# Side-chain swaps in a minibinder against a DUF1232 domain-containing protein

The surface covered by the binder on this DUF1232 domain-containing protein was largely helical. It combined hydrophobic and aromatic side chains with flanking charged ones, and extended to both ends of the target chain. All structures and binding outcomes described here are computed predictions, and none comes from an assay.

Target sequence: MIREYKGYYEFLKDEMDRFRGDFDNYIFYVPEFFKLLCDLLNEDIEKEDRNKISCALGYFVAPEDVIPEEIYGPAGYIDDIFLCCFVLNDLKDKYGIKLLKSLWNHDEDLESILNYSYKESSKIIKEKNLEDEILKYVGLK

Starting binder: MKKFEQFKEKGISDELYVYYFILLIKRELDLKENGVKYADDIAELARKNMKEYIEKGEELDKDKIYEITKKDFIEFLKNQ

Predicted complex (target, then binder):
Amino acid sequence: MIREYKGYYEFLKDEMDRFRGDFDNYIFYVPEFFKLLCDLLNEDIEKEDRNKISCALGYFVAPEDVIPEEIYGPAGYIDDIFLCCFVLNDLKDKYGIKLLKSLWNHDEDLESILNYSYKESSKIIKEKNLEDEILKYVGLK
Amino acid sequence: MKKFEQFKEKGISDELYVYYFILLIKRELDLKENGVKYADDIAELARKNMKEYIEKGEELDKDKIYEITKKDFIEFLKNQ
């Protein structure tokens, strides 16, 4: 199991600190959603679910220009947020929110932040007609 | 191949590079939905090959590890 995500988590935290105060709160949970996916790979979950997490992590670490949209600041993480929330909601529905909360290190309610982040990111992704393209690109559809 | 030059400034650990191999292999081999079906298998093959470089104390050559991993995965598919 991969546990050496600290370098990239720290990078994401630094990215969010540069943007603080200018954007919606849910965008700043990008590092925490990444961490939660990584932590879930240590749990006793099915291979199919491990495959889904692994695909989302691939998208997360990929260089720019995976999806050729003009992206500025923290808005460039909206497709990452969408993918994280898509996978996390699937895992929530299958394994229950309690598992996810056991790995969540923040005072804010995970289910509330997850639902809000998914709703807002999905709206933007669907308005751009990118939902199928993103899901097919990473292999989740 | 210079697939990994852009990672330098992102602080991505060596172990996380294995997940990028999934997207690269999916694209180069046109795996479509098979990319998710075998994503963990690709990551495990990549992890094994990367571990061999680390254990030998060799300088990490991610392009070479990627090509070896792609070859291993093609062989893996022949046995499915």

The 80-residue binder approached the target through its first three helices and the loop between helices 1 and 2. Each variant was built on, and compared with, the running best, initially the starting design. All swaps refer to binder residues.

## L16Y+R47Q

L16, in helix 2, packed against target Y5, Y8, F34 and V61, while R47 in helix 3 had no steady partner. For the L16Y+R47Q variant, predicted affinity fell sharply. No reliable pose emerged. A larger, hydroxyl-bearing ring may have fitted poorly in leucine's hydrophobic site.

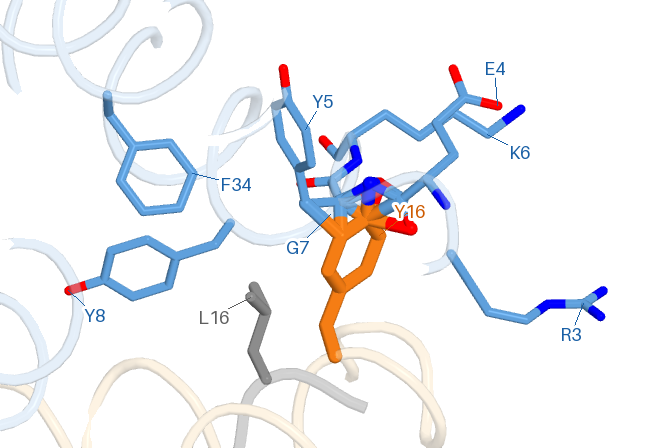
L16Y near target Y5, Y8 and F34, with the old side chain gray, the new one orange and target residues blue. Each close-up shows one of several predicted models, with close polar atoms joined by dashes; a bond that most other predictions lack is treated as absent in the text.

## Y19Q+D40E

Y19 in helix 2 rested on target L41, S54 and L57, and D40 in helix 3 formed a salt bridge with target R50. In the Y19Q+D40E variant, modelled recognition of the target was poorer. The complex could not be placed with confidence. Since glutamate preserved the charge, trading an aromatic ring for a polar amide seemed the likelier cost.

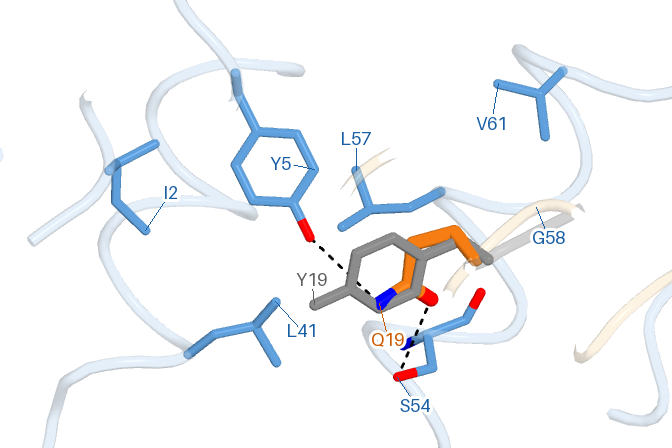
Y19Q near target L41, S54 and L57.

## G35R+D40K

G35 in helix 3 made no consistent contact, whereas D40 paired with target R50. Following G35R+D40K, predicted binding was greatly reduced. There was no dependable pose to inspect, but lysine would be expected to repel R50, and arginine may have crowded the space left by glycine.

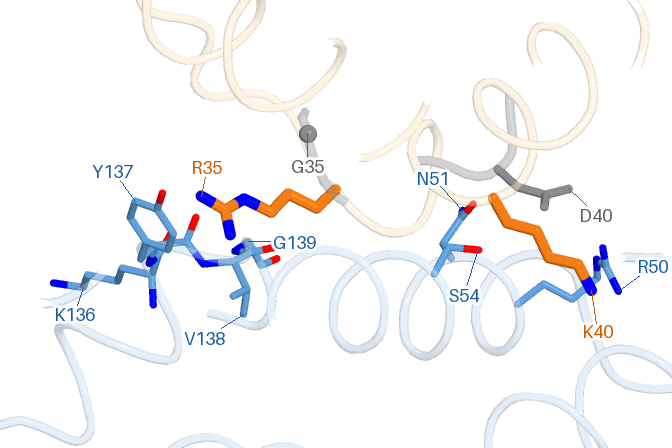
G35R+D40K laid onto the earlier design's pose, near target R50, N51 and G139.

## I12A+V36A

The loop residue I12 touched target Y8 and V61, and V36 in helix 3 lay against target N51. For the I12A+V36A variant, predicted affinity rose markedly, making it the running best. A12 retained Y8, while A36 packed on target G139 and hydrogen-bonded through its backbone to N51. Binder E15, D40 and E44 gained hydrogen bonds to target E4, S54 and M1, respectively. Smaller side chains may have let the binder settle closer, although neither swap was tested alone.

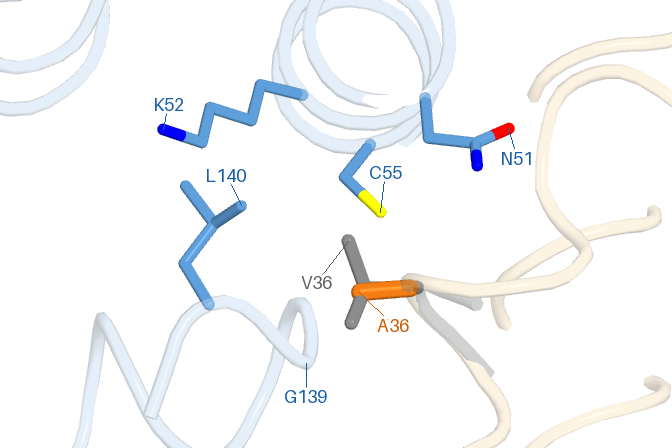
V36A near target N51, C55 and G139.

## E15V+K37Y

E15 in helix 2 packed on target I2 and E4 and hydrogen-bonded to the backbone of R3 and E4. K37 in helix 3 bonded to target N51 through its own backbone. In the E15V+K37Y variant, computed recognition was poorer. Y37 kept that bond, but V15 only packed on E4, the pose shifted and binder S13 lost its hold on E4. Valine's inability to accept hydrogen bonds may have loosened this edge.

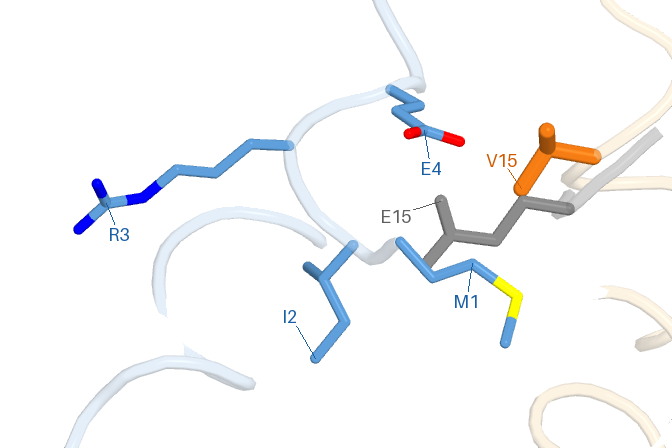
E15V near target I2, R3 and E4.

## E9Y+A39I

E9 in helix 1 had no regular partner, and A39 in helix 3 sat against target N51. Following E9Y+A39I, predicted binding was much reduced. No trustworthy pose was obtained. Branched isoleucine may have been too bulky where a methyl group already reached the target.

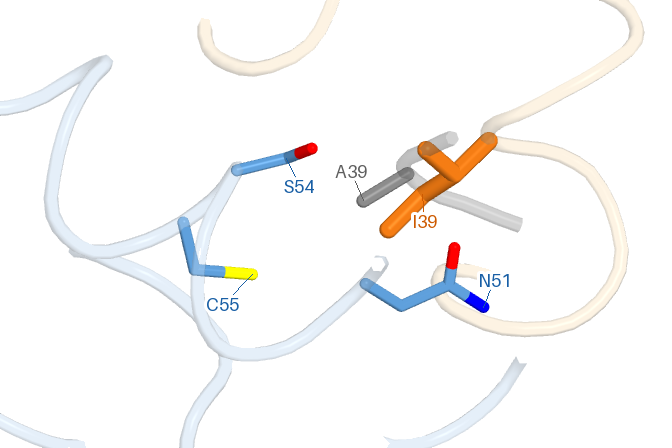
A39I near target N51, S54 and C55.

## D40E+A43L

Besides its salt bridge to target R50, D40 now hydrogen-bonded to target N51 and S54. A43, further along helix 3, made no steady contact. For the D40E+A43L variant, predicted affinity rose, and it became the running best. E40 gave up S54 but kept the salt bridge and the backbone bond to N51, and also packed on target K47. L43 only grazed S54. The longer acid may have suited this basic patch, though leucine's helix-forming or packing contribution could not be separated.

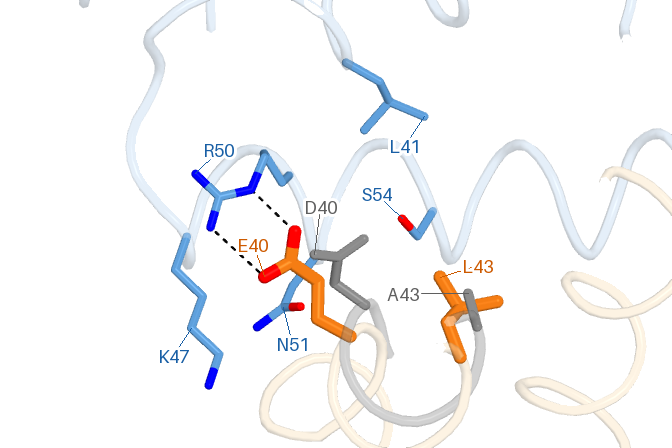
D40E+A43L near target K47, R50 and S54.

## F7W+L23W

F7 in helix 1 packed on target V61 and P63, and L23 in helix 2 on target G58, Y137 and V138. In the F7W+L23W variant, modelled recognition was far poorer. W7 contacted target Y8, F11 and V61, while W23 left G58 and V138 for target A62 and P63, keeping Y137. Binder S13 and E15 lost hydrogen bonds to the target's N-terminus. The indoles probably found new partners at the expense of the overall fit.

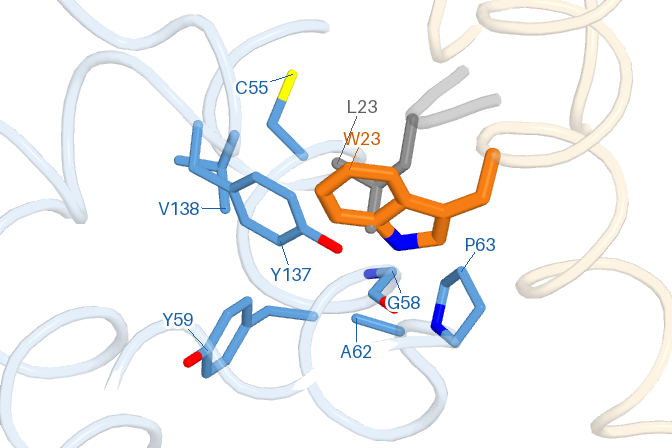
L23W near target G58, A62, P63 and Y137.

## L16W+E40Q

L16 lay against target Y8, F34 and V61, and E40 formed the salt bridge to target R50. Following L16W+E40Q, predicted binding was strongly reduced. W16 reached target Y5, C38 and L57 but left Y8, and binder S13 came away from target E4. Neutral Q40 made hydrogen bonds but no salt bridge. Either excess bulk or the lost charge could have outweighed the added contacts.

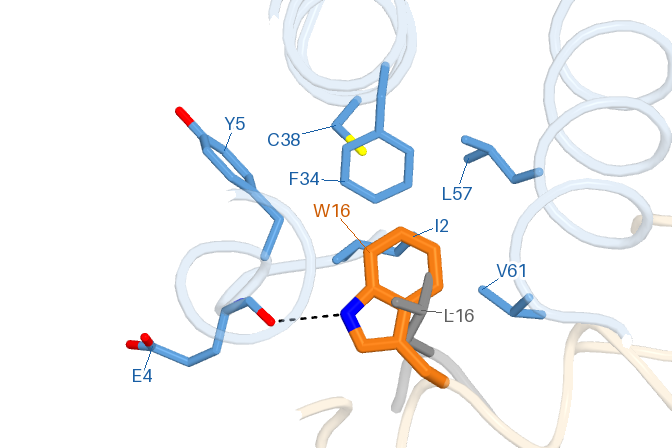
L16W near target Y5, F34, C38 and L57.

## A12L+K26L

A12 now only brushed target Y8. K26 in helix 2 hydrogen-bonded to the backbone of target K136 and packed on V138 and G139. For the A12L+K26L variant, predicted affinity stayed about level, and the running best was retained. L12 packed on target Y8 and V61, whereas L26 had no steady contact. Either the gain offset the loss, or neither mattered much.

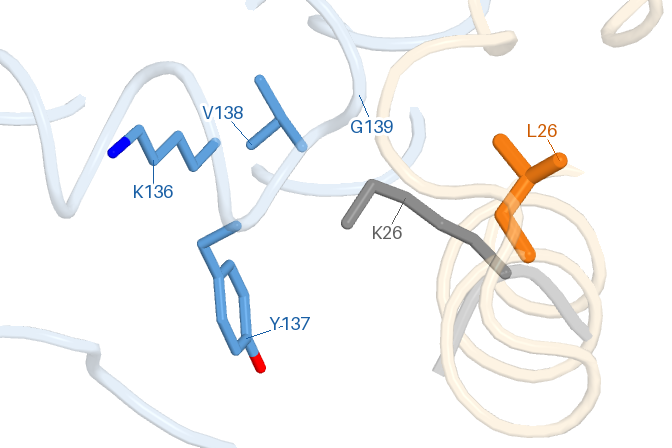
K26L near target K136, V138 and G139.

## K26H+A39I

K26 lay along the target's C-terminal stretch, and A39 against target N51. In the K26H+A39I variant, computed recognition was much poorer. H26 preserved the bond to target K136, and I39 additionally touched target C55, but binder I22, L23 and K37 lost contacts with target S54, G58 and N51, respectively. Since both A39I variants fared badly and K26 had proved replaceable, isoleucine probably wedged the helices away from the target.

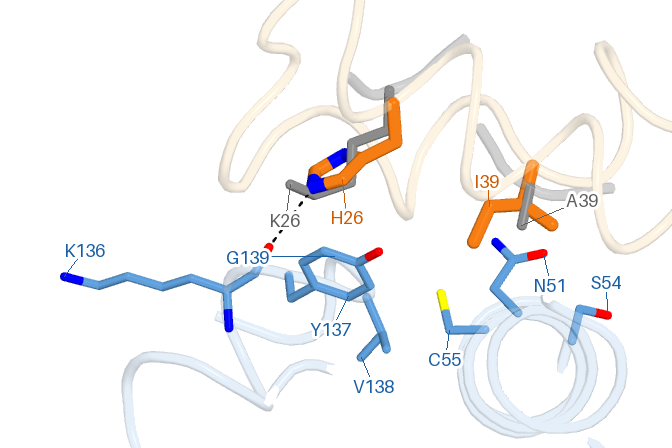
K26H+A39I near target N51, C55, K136 and G139.

## E15Y+E33R

E15 held the backbone of target R3 and E4, and the loop residue E33 skimmed target G139 and K141. Following E15Y+E33R, predicted binding was essentially unaltered, so neither swap was kept. Y15 packed on E4 without the hydrogen bonds, and R33 packed on K141. Binder F4 and A36 gained packing on target Y8 and G139, which may have compensated. The E15 bonds therefore appeared dispensable in some settings.

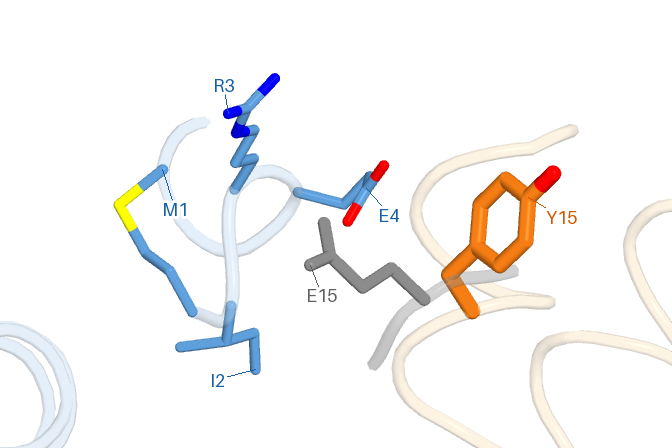
E15Y near target I2, R3 and E4.

## Q6K+L16R

Q6 in helix 1 made slight contact with target P63, while L16 occupied its hydrophobic site. For the Q6K+L16R variant, predicted affinity fell steeply. K6 formed a salt bridge with the target's E15 but lay near its like-charged R18. R16 bonded to the backbone of target E4 and abandoned F34 and V61. As with tyrosine and tryptophan, a larger, more polar side chain seemed a poor replacement for leucine.

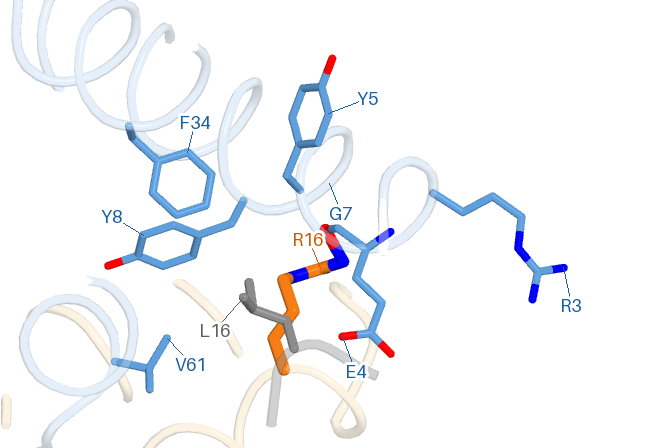
L16R near target E4, Y8, F34 and V61.

## Y19F+G35S

Y19 packed on target I2, L41, S54 and L57, and G35 scarcely reached target C55. In the Y19F+G35S variant, predicted recognition was better, and it became the running best. F19 kept the same partners. Binder S35 and A36 made backbone-to-backbone hydrogen bonds with target G139, as did binder N34 with target K141. Removing a hydroxyl from a largely hydrophobic site, closer pairing with the target's tail, or both may have helped.

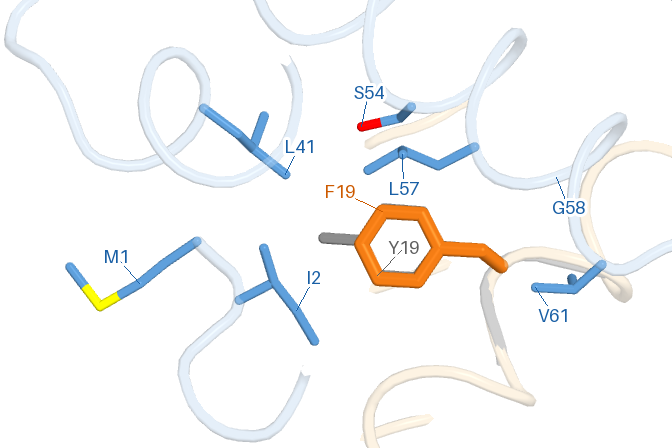
Y19F near target I2, L41, S54 and L57.

## E15L+S35T

E15 bonded to the backbone of target R3 and E4, despite the nearby negative charge of E4, and S35 bonded to target G139. Following E15L+S35T, modelled binding was greatly reduced. The pose moved, L15 merely packed on E4, and T35 was left in marginal contact with G139. Hydrogen bonds to both target termini were lost together, with threonine's branching perhaps hindering close backbone approach.

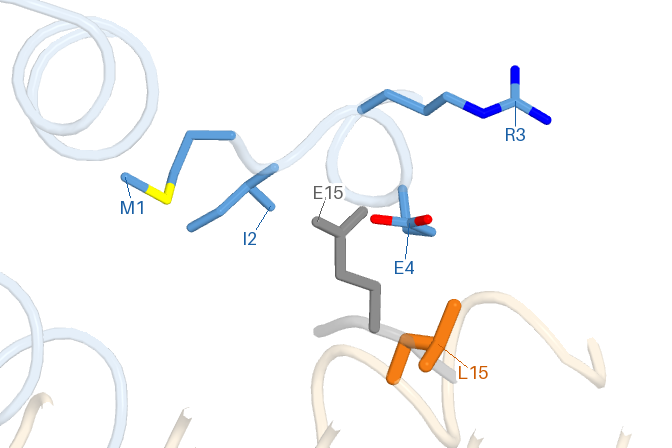
E15L near target I2, R3 and E4.

## K3T+F19M

K3 in helix 1 packed on target P63, and F19 on target I2, L41, S54 and L57. For the K3T+F19M variant, predicted affinity fell. T3 lost contact, although binder K2 took over at P63. M19 kept only I2 and L57, suggesting that a flexible chain covered this site less well than a ring.

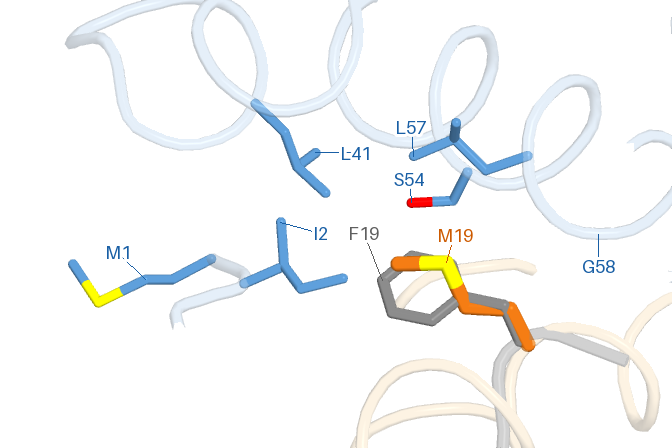
F19M near target I2, L41, S54 and L57.

## S13Y+I22Q

The loop residue S13 hydrogen-bonded to the backbone of target E4, and I22 in helix 2 packed on target S54. In the S13Y+I22Q variant, computed recognition was far poorer. Y13 moved to target G7, Q22 bonded to the backbone of S54, and the binder shifted, loosening its F7 and E15 contacts. Tyrosine may have been too large to take serine's place.

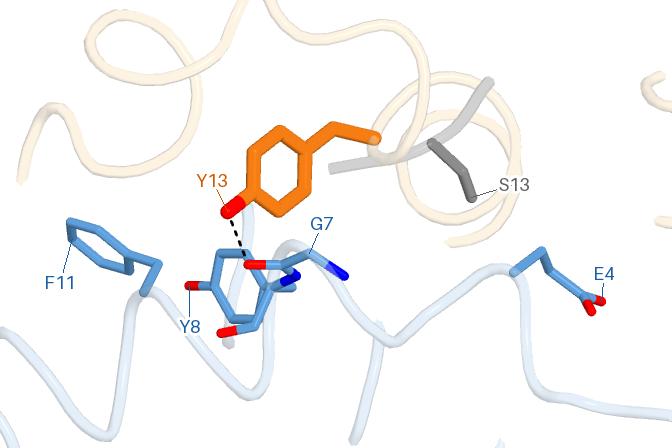
S13Y near target E4, G7 and Y8.

## R27I+K37M

R27 in helix 2 formed a salt bridge with target E64, and the K37 backbone bonded to target N51. Following R27I+K37M, predicted binding was sharply reduced. The pose was too uncertain to interpret. Methionine could in principle keep a backbone bond, as tyrosine had, so the missing salt bridge was the more obvious suspect, although K37Y had also been in a poorer variant.

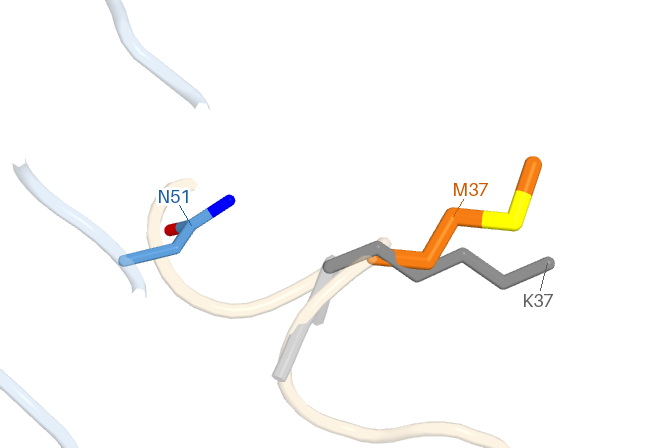
K37M laid onto the earlier design's pose, near target N51.

## K3M+E15V

K3 rested on target P63, and E15 engaged target I2, R3 and E4. For the K3M+E15V variant, predicted affinity fell. M3 hardly reached P63, and V15 again packed on E4 without hydrogen bonds. Aliphatic residues at position 15 had consistently accompanied losses, perhaps because they offered neither glutamate's bonds nor tyrosine's broad face.

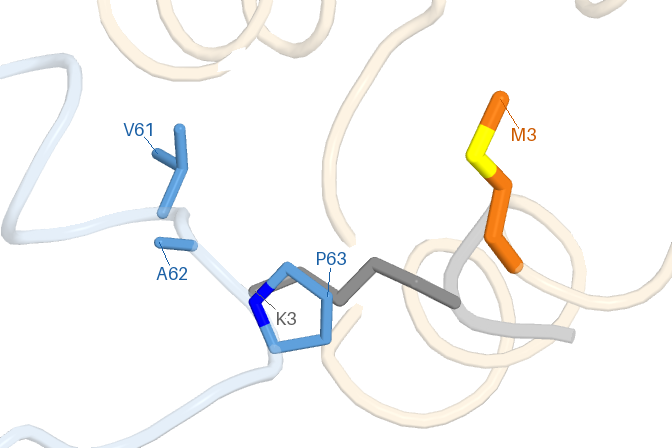
K3M near target V61, A62 and P63.

## The resulting design

The best design carried I12A+Y19F+G35S+V36A+D40E+A43L. It was predicted to bind far better than the starting design, with a confidently modelled interface.

Final binder: MKKFEQFKEKGASDELYVFYFILLIKRELDLKENSAKYAEDILELARKNMKEYIEKGEELDKDKIYEITKKDFIEFLKNQ

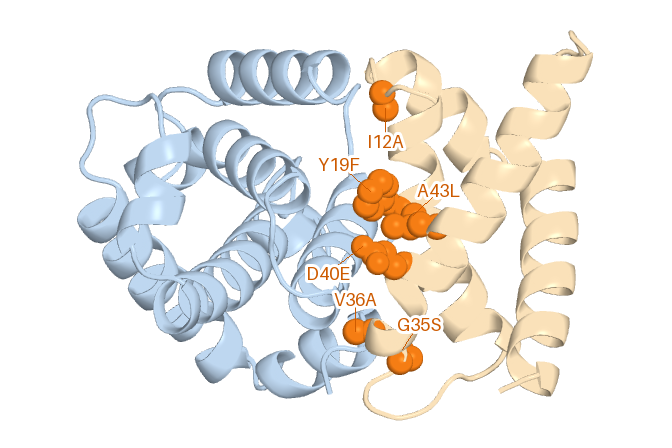
The final complex, with the target pale blue, the binder pale orange and side chains that differ from the start as orange spheres.

## What the target asked of a binder

Because swaps came in pairs, preferences at single positions remained inferences. The predictions favored a closely fitted hydrophobic center on binder helix 2: leucine at 16 against target Y8, F34 and V61, phenylalanine at 19 against target I2, L41 and L57, and leucine at 23 against target G58 and V138. Small residues were favored at binder positions 35, 36 and 39, where helix 3 approached target N51 and G139.

Around this center, the predictions favored an acid at binder position 40 facing target R50, arginine at 27 facing target E64, and serine at 13 and glutamate at 15 along the target's N-terminal backbone. Binder positions 12, 26 and 33 appeared more tolerant. The changes to avoid were added bulk at 7, 13, 16, 23 or 39, loss of the ring at 19, aliphatic residues at 15, branched or long side chains at 35, and removal of either flanking salt bridge.